User: How can a nanobody grip a site that mixes exposed strands and loops, with greasy side chains lying beside polar and charged ones? The target is a META domain-containing protein from Hydrogenophaga, possibly just one domain of it.

Target: MKTLSVVLGLSAVLAGCGHQPQSLPTLASLQALPGTQWVPADPALALLPLGQRPELQFVSPTQVIGHSGCNRFAGALHLGGGGLQMGPLAGTRRACTDELMVVESRVLRALDATRGGRLEPGQLVLLDARGAELMRWVQRH

Starting nanobody: QVQLQESGGGLVQPGGSLRLSCAASGSISSIKSLGWYRQPPGKQREWVATILNNGKIHYADSVKGRFAISRDNAKNTVYLQMNDLKPEDTAVYYCNAAGLFDTSWGQGTQVTVSS

The predicted pose of the binder on its target:
């Protein structure tokens, strides 16, 4: 009689206690965007260090500024008819790591393609012209 | 860098008036717009008014006709004249300066509209 003792290695899956940002109330409409500031909902972007974290600020009814992960940017903001459009965007032109250049491309393409937005508690979902989700943002205080 | 200092807040009765001031210093030539925001108790900060470098002015619907933004370029100061004040105008009022790629905020001044 040979008993095979199989040692089951218990891999502790650390269920991360997510430190989710405090959820702010849902904005009443897209017209409430001026004065608000946003970071990506995606944890892979949101946890990047300062200077590498994408940011979006609606600074007035006609102006947006932000950070792409690599470069700072600014552009016109157009709100009206239930729509949301940003651009053309202009920015600084520094070079970053390949990984941050991918982040920048993702952010800038999503902003450029935006034609609408969906408001959720503490979140802004950028939508293309067909209503498809481009990118999610979480409001900062 | 732009530094902003608000003043002129206080306690006022409904129907009263206040004038807020915001003095800008530092890299003031970088400013593209100046504006006022407010944070009511227990609510998010909301936009109130903006004056652009070219003199164009925008107001939030809730204050249009009651508030007036103006600028004194010689003093590098933006003002918010608040008339016909209502209890819902109670908030901390913040000055904001937007440059090409950045913004600066003041520390805020409390406005309380109460009888």
């Amino acid at each position: 009689m040979k008993t095979l003792s199989v040692v089951l290695g218990l891999s502790a899956v650390l269920a991360g206690c997510g430190h989710q940002p405090q959820s702010l109330p849902t904005l009443a409409s897209l017209q409430a965007l001026p004065g608000t500031q946003w970071v990506p909902a995606d944890p892979a972007l949101a946890l990047l260090p300062l200077g590498q974290r994408p940011e979006l600020q609606f600074v007035s009814p006609t102006q947006v500024i932000g950070h792409s992960g690599c470069n700072r940017f600014a552009g016109a903001l157009h709100l009206g008819g239930g729509g949301l459009q940003m651009g053309p965007l202009a920015g600084t032109r520094r070079a970053c790591t390949d990984e941050l250049m991918v982040v920048e491309s993702r952010v800038l393409r999503a902003l450029d393609a935006t034609r609408g937005g969906r408001l959720e508690p503490g979140q802004l979902v950028l939508l293309d012209a067909r209503g498809a989700e481009l990118m999610r943002w979480v409001q900062r205080h | 860098q732009v530094q902003l200092q608000e003043s002129g807040g206080g306690l006022v009765q409904p129907g009263g008036s206040l004038r807020l001031s915001c003095a800008a210093s530092g890299s003031i030539s970088s400013i593209k717009s100046l504006g006022w925001y407010r944070q009511p108790p227990g609510k998010q900060r909301e936009w109130v008014a903006t004056i652009l470098n070219n003199g164009k002015i925008h107001y939030a619907d809730s204050v249009k006709g009651r508030f007036a933004i103006s600028r004194d370029n010689a003093k590098n100061t933006v003002y918010l004249q608040m008339n016909d004040l209502k209890p819902e105008d109670t908030a901390v009022y913040y000055c904001n300066a937007a440059g090409l790629f950045d913004t600066s905020w003041g520390q805020g001044t409390q406005v309380t509209v109460s009888s």

Model: It has to cover nonpolar surface without burying polar groups that lack partners. Every structure and binding effect here is computed, not measured. Numbering runs sequentially along each chain, not by an antibody scheme.

User: The binder's Ser33, in CDR1, grazes target Gln63. Is p.Ser33Gly a neutral change for binding?

Model: No, it's predicted to be detrimental. The candidate has no reliable pose, so any reason is tentative: glycine removes a hydroxyl and may loosen the loop. The starting design stays.

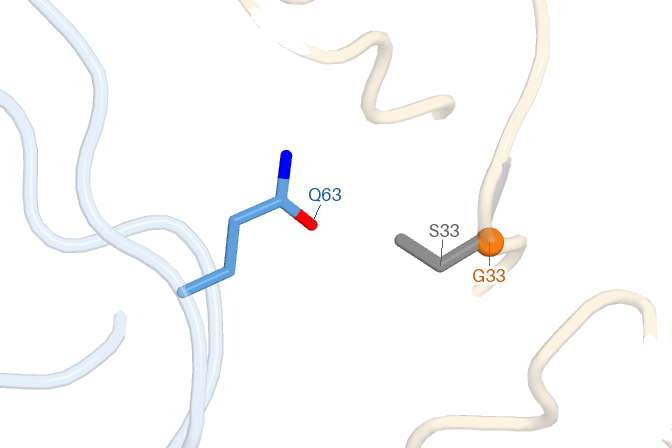
Binder p.Ser33Gly, laid onto the earlier pose near target Gln63, with the old side chain gray, the new residue orange and the target blue. The close-ups each come from a single predicted structure, whose polar contacts are dashed; the description keeps to bonds found in a majority of the models.

User: In CDR3, binder Thr103 hydrogen-bonds to target Gln57 and rests on Val59. What's p.Thr103Leu likely to do to binding?

Model: Likely enhance it. Leucine gives up that bond but covers target Val59 and Ile65, and binder Ser33 gains a hydrogen bond to target Gln63. Burying the nonpolar pair probably outweighs the lost bond. This becomes the best design so far.

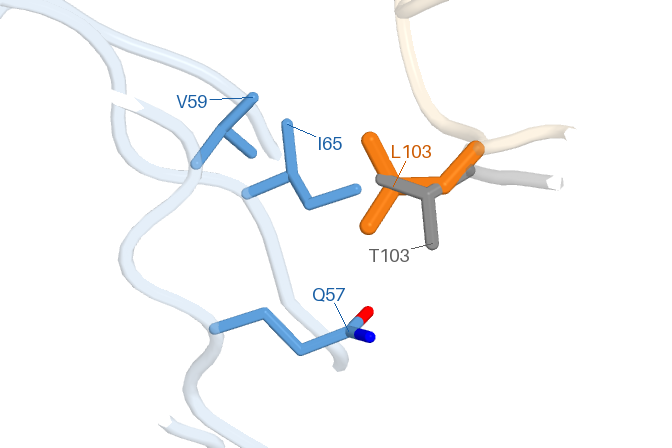
Binder p.Thr103Leu with target Gln57, Val59 and Ile65.

User: Binder His58, in CDR2, lies against target Pro61 and Thr62, while Leu100, in CDR3, brushes target Ile65 and Ala74. Is p.His58Tyr with p.Leu100Lys an upgrade?

Model: No, a large predicted downgrade. No dependable pose emerges, and this candidate alone can't show which mutation is responsible. Neither is kept.

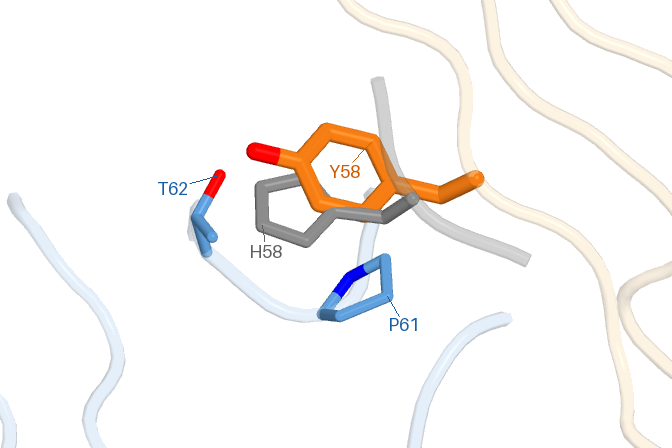
Binder p.His58Tyr with target Pro61 and Thr62.

User: Binder Ile57, beside His58, has no lasting target contact. Should I expect p.Ile57Thr with p.His58Tyr to boost binding?

Model: No, expect a decline. Thr57 also stays clear of the target, and Tyr58 keeps histidine's partners. The hydrogen bond to target Gln63 passes from binder Ser33 to the backbone of Gly99. That swap doesn't clearly explain the decline, and the pair is dropped.

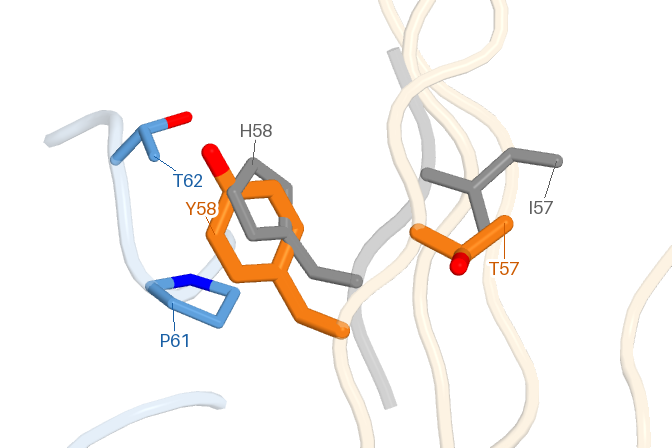
Binder p.Ile57Thr and p.His58Tyr with target Pro61 and Thr62.

User: Would p.His58Tyr alone, replacing the ring against target Pro61 and Thr62, compromise the binder's hold?

Model: Yes, severely, in the prediction. Tyrosine touches the same two residues, so the contacts don't account for the loss. The best design so far still carries only p.Thr103Leu.

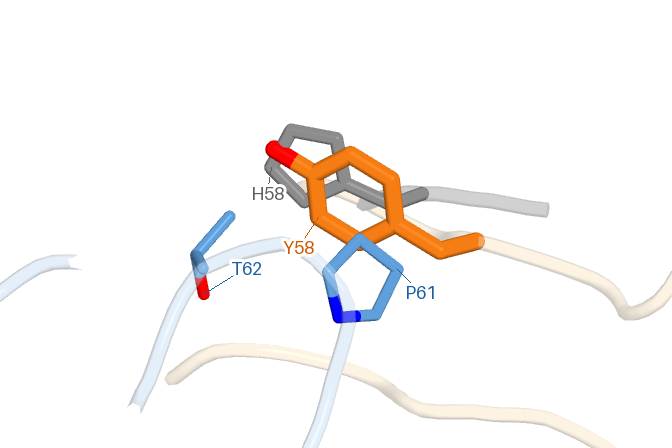
Binder p.His58Tyr on its own, with target Pro61 and Thr62.

User: Binder Leu52, also in CDR2, only skims target Thr62. Is p.Leu52Glu with p.His58Tyr neutral?

Model: No, it's predicted to be beneficial. Glu52 hydrogen-bonds to target Thr62, Tyr58 stays against Pro61 and Thr62, and binder framework Gln44 gains contact with target His141. Since tyrosine alone fares badly, glutamate probably drives the gain by giving the threonine a polar partner, though it is untested without Tyr58. Both mutations enter the best design so far.

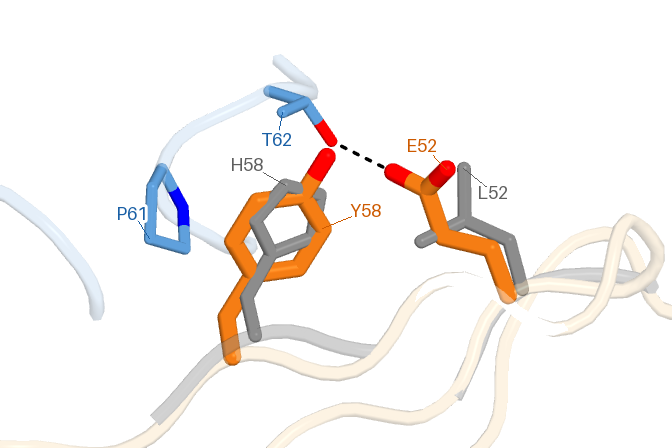
Binder p.Leu52Glu and p.His58Tyr with target Pro61 and Thr62.

User: Binder Leu100 has just that light touch on target Ile65 and Ala74. What's p.Leu100Lys likely to do by itself?

Model: Likely next to nothing. Lysine brushes the same residues, suggesting a position exposed enough to tolerate charge. Leu100 stays.

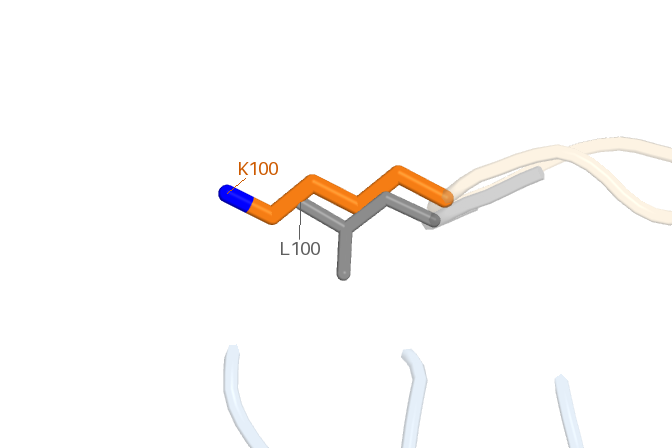
Binder p.Leu100Lys, with no target residue close enough to draw.

User: Binder Leu103 covers target Val59 and Ile65. Is p.Leu103Ile an upgrade?

Model: No, more of a predicted sidegrade. Isoleucine covers the same pair, so either shape seems to serve. Elsewhere, binder Ala98 settles on target Val59, Gly99's backbone replaces Ser33 as the partner of target Gln63, and binder Gln44 loses target His141. Leu103 is retained.

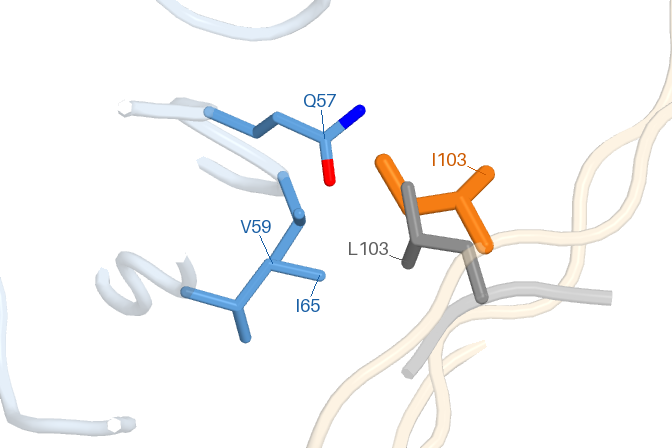
Binder p.Leu103Ile with target Gln57, Val59 and Ile65.

User: Binder Ala98, in CDR3, hardly reaches target Val59 and Gln63. Should I expect p.Ala98Leu to boost binding?

Model: Yes, a boost is likely. Leucine fits against target Val59, Gln63 and Ile65, probably filling space that alanine leaves over the patch it shares with binder Leu103. It joins the best design so far.

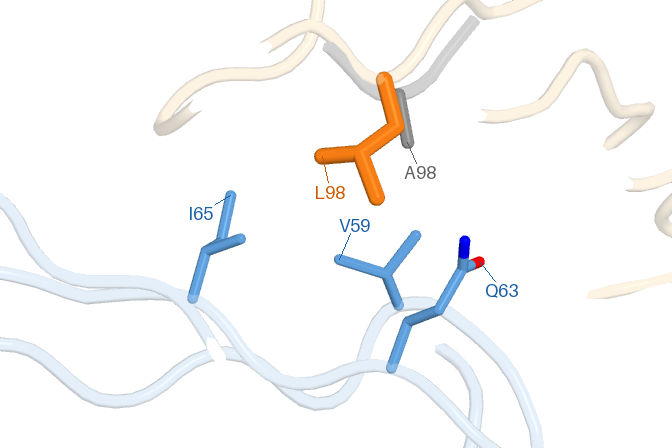
Binder p.Ala98Leu with target Val59, Gln63 and Ile65.

User: Binder Phe101, in CDR3, nestles among target Arg72, Phe73, Ala74, Ala90, Gly91 and Thr92, and its backbone hydrogen-bonds to Arg72. Would p.Phe101Asp compromise the hold?

Model: Yes, it would likely weaken it greatly. The candidate has no trustworthy pose. Aspartate might in principle pair with the arginine, but a small charged group presumably can't replace a ring covering so much surface. Phe101 stays.

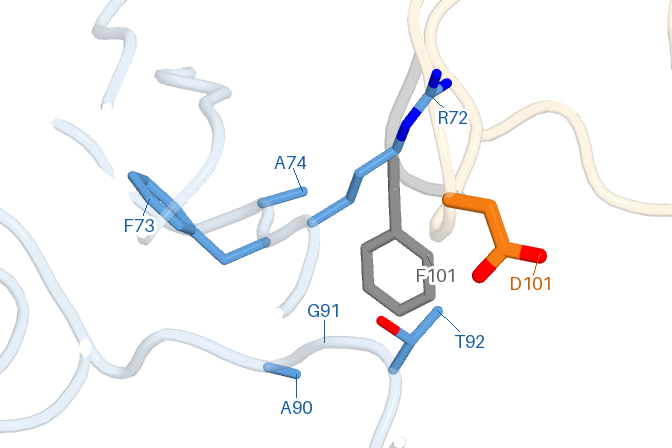
Binder p.Phe101Asp with target Arg72, Phe73, Ala74, Ala90, Gly91 and Thr92.

User: Binder Gly99, in CDR3, makes no consistent target contact. Is p.Gly99Leu neutral?

Model: Yes, predicted to be about neutral. Leucine finds no steady partner either, so its added bulk apparently buries nothing useful. Gly99 remains.

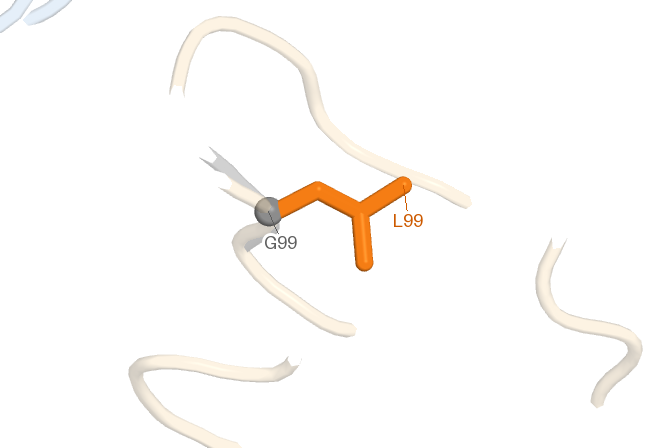
Binder p.Gly99Leu, with no target residue near enough to draw.

User: Binder Ser33 now hydrogen-bonds to target Gln63. What's p.Ser33Lys likely to do to binding?

Model: Likely diminish it sharply. No convincing pose is found. With glycine also faring poorly, the position may need a small polar side chain, lysine being too long and glycine offering none. Ser33 is kept.

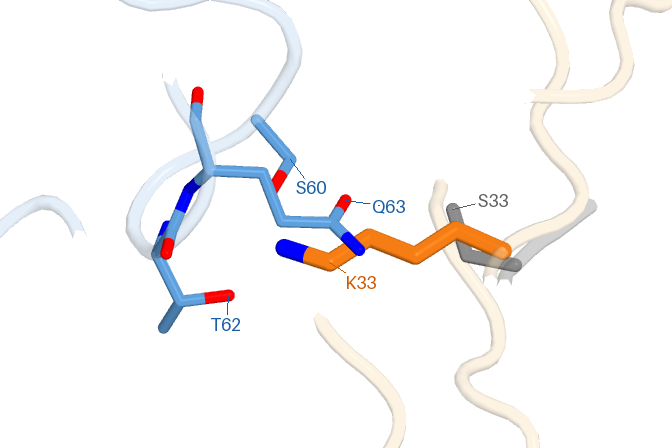
Binder p.Ser33Lys, laid onto the earlier pose near target Ser60, Thr62 and Gln63.

User: Binder Leu98 sits on target Val59, Gln63 and Ile65. Is p.Leu98Tyr an upgrade?

Model: No, a predicted downgrade. Tyrosine keeps those partners and even reaches target Ala74, but its rigid ring and hydroxyl may suit the space less well. Leucine, between alanine and tyrosine in size, stays.

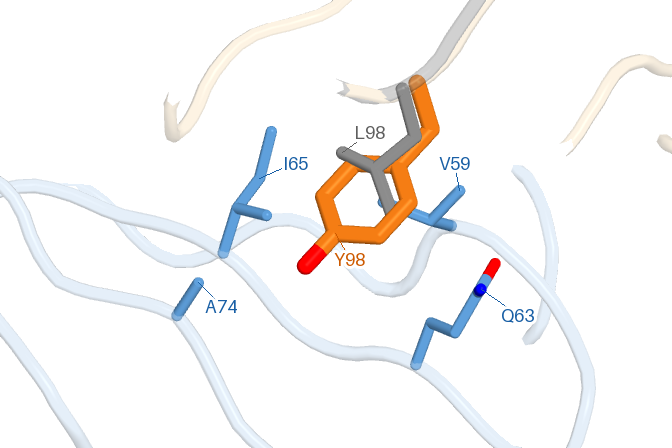
Binder p.Leu98Tyr with target Val59, Gln63, Ile65 and Ala74.

User: Binder Asp102, in CDR3, lightly touches target Ile65 and Arg72. Should I expect p.Asp102Gly to boost binding?

Model: No, expect a decline. Glycine retains only the faint Ile65 contact. Aspartate may offer some attraction to the arginine or steady the loop, so the best design so far is unchanged.

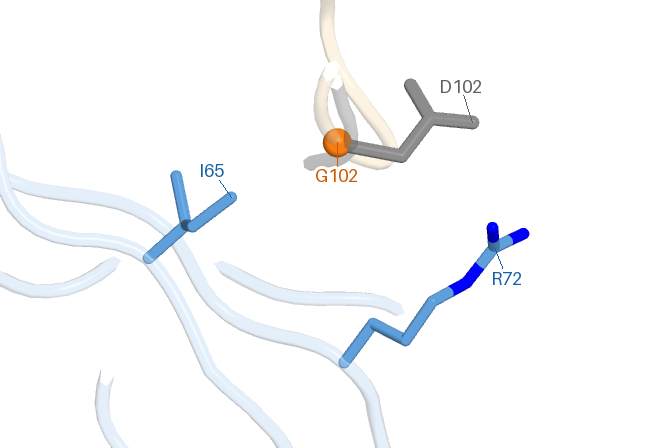
Binder p.Asp102Gly with target Ile65 and Arg72.

User: With binder Asp102 near target Ile65 and Arg72, and Leu103 on Val59 and Ile65, would p.Asp102His with p.Leu103Val compromise the hold?

Model: Yes, a large loss is predicted. His102 loses target Arg72, Val103 no longer reaches target Val59, and binder Tyr58 slips off target Pro61. Removing the charge and shortening the nonpolar side chain could both contribute, but their shares can't be separated. Neither is kept.

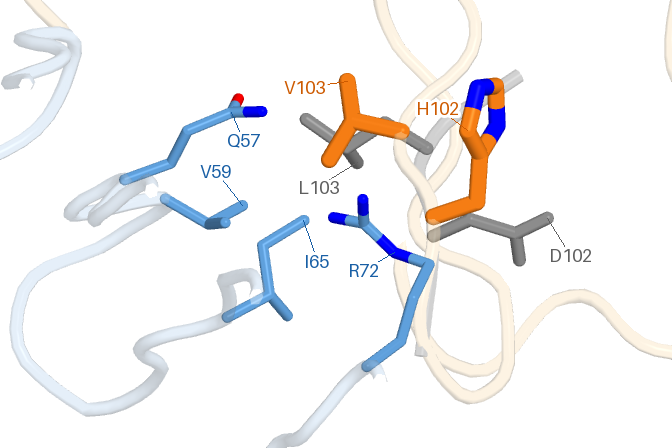
Binder p.Asp102His and p.Leu103Val with target Gln57, Val59, Ile65 and Arg72.

User: Which design comes out best overall?

Model: The one carrying p.Leu52Glu, p.His58Tyr, p.Ala98Leu and p.Thr103Leu. It is predicted to bind far better than the start, with a confidently modelled interface.

Final nanobody: QVQLQESGGGLVQPGGSLRLSCAASGSISSIKSLGWYRQPPGKQREWVATIENNGKIYYADSVKGRFAISRDNAKNTVYLQMNDLKPEDTAVYYCNALGLFDLSWGQGTQVTVSS

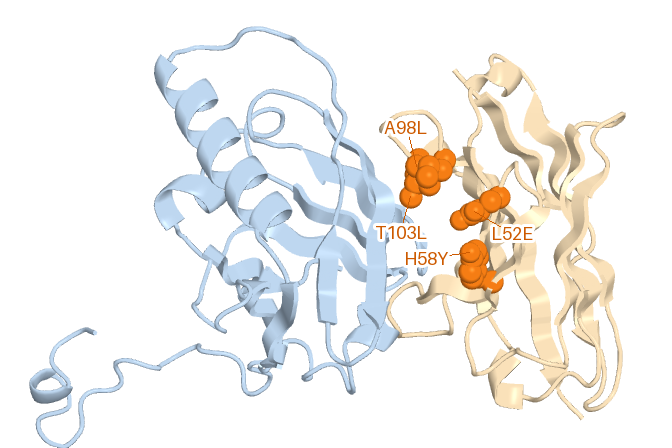
The final complex, with the target pale blue, the binder pale orange and the side chains that differ from the start as orange spheres.

User: What does this target want from a binder?

Model: The predictions favor medium-sized aliphatic side chains over target Val59 and Ile65: leucine at binder position 98, and leucine or isoleucine at 103. They favor keeping Phe101 against the target surface around Arg72 and Gly91, with Asp102 beside it. At the polar edge, they favor binder Ser33 for target Gln63 and Glu52 for target Thr62.

The binder's Tyr37, Gln44, Trp47 and Thr50 also contact the target but are never varied, while positions 99 and 100 tolerate the substitutions tried. The predictions argue against glycine or lysine at 33, tyrosine at 98, aspartate at 101, glycine at 102, His102 paired with Val103, and Tyr58 without Glu52.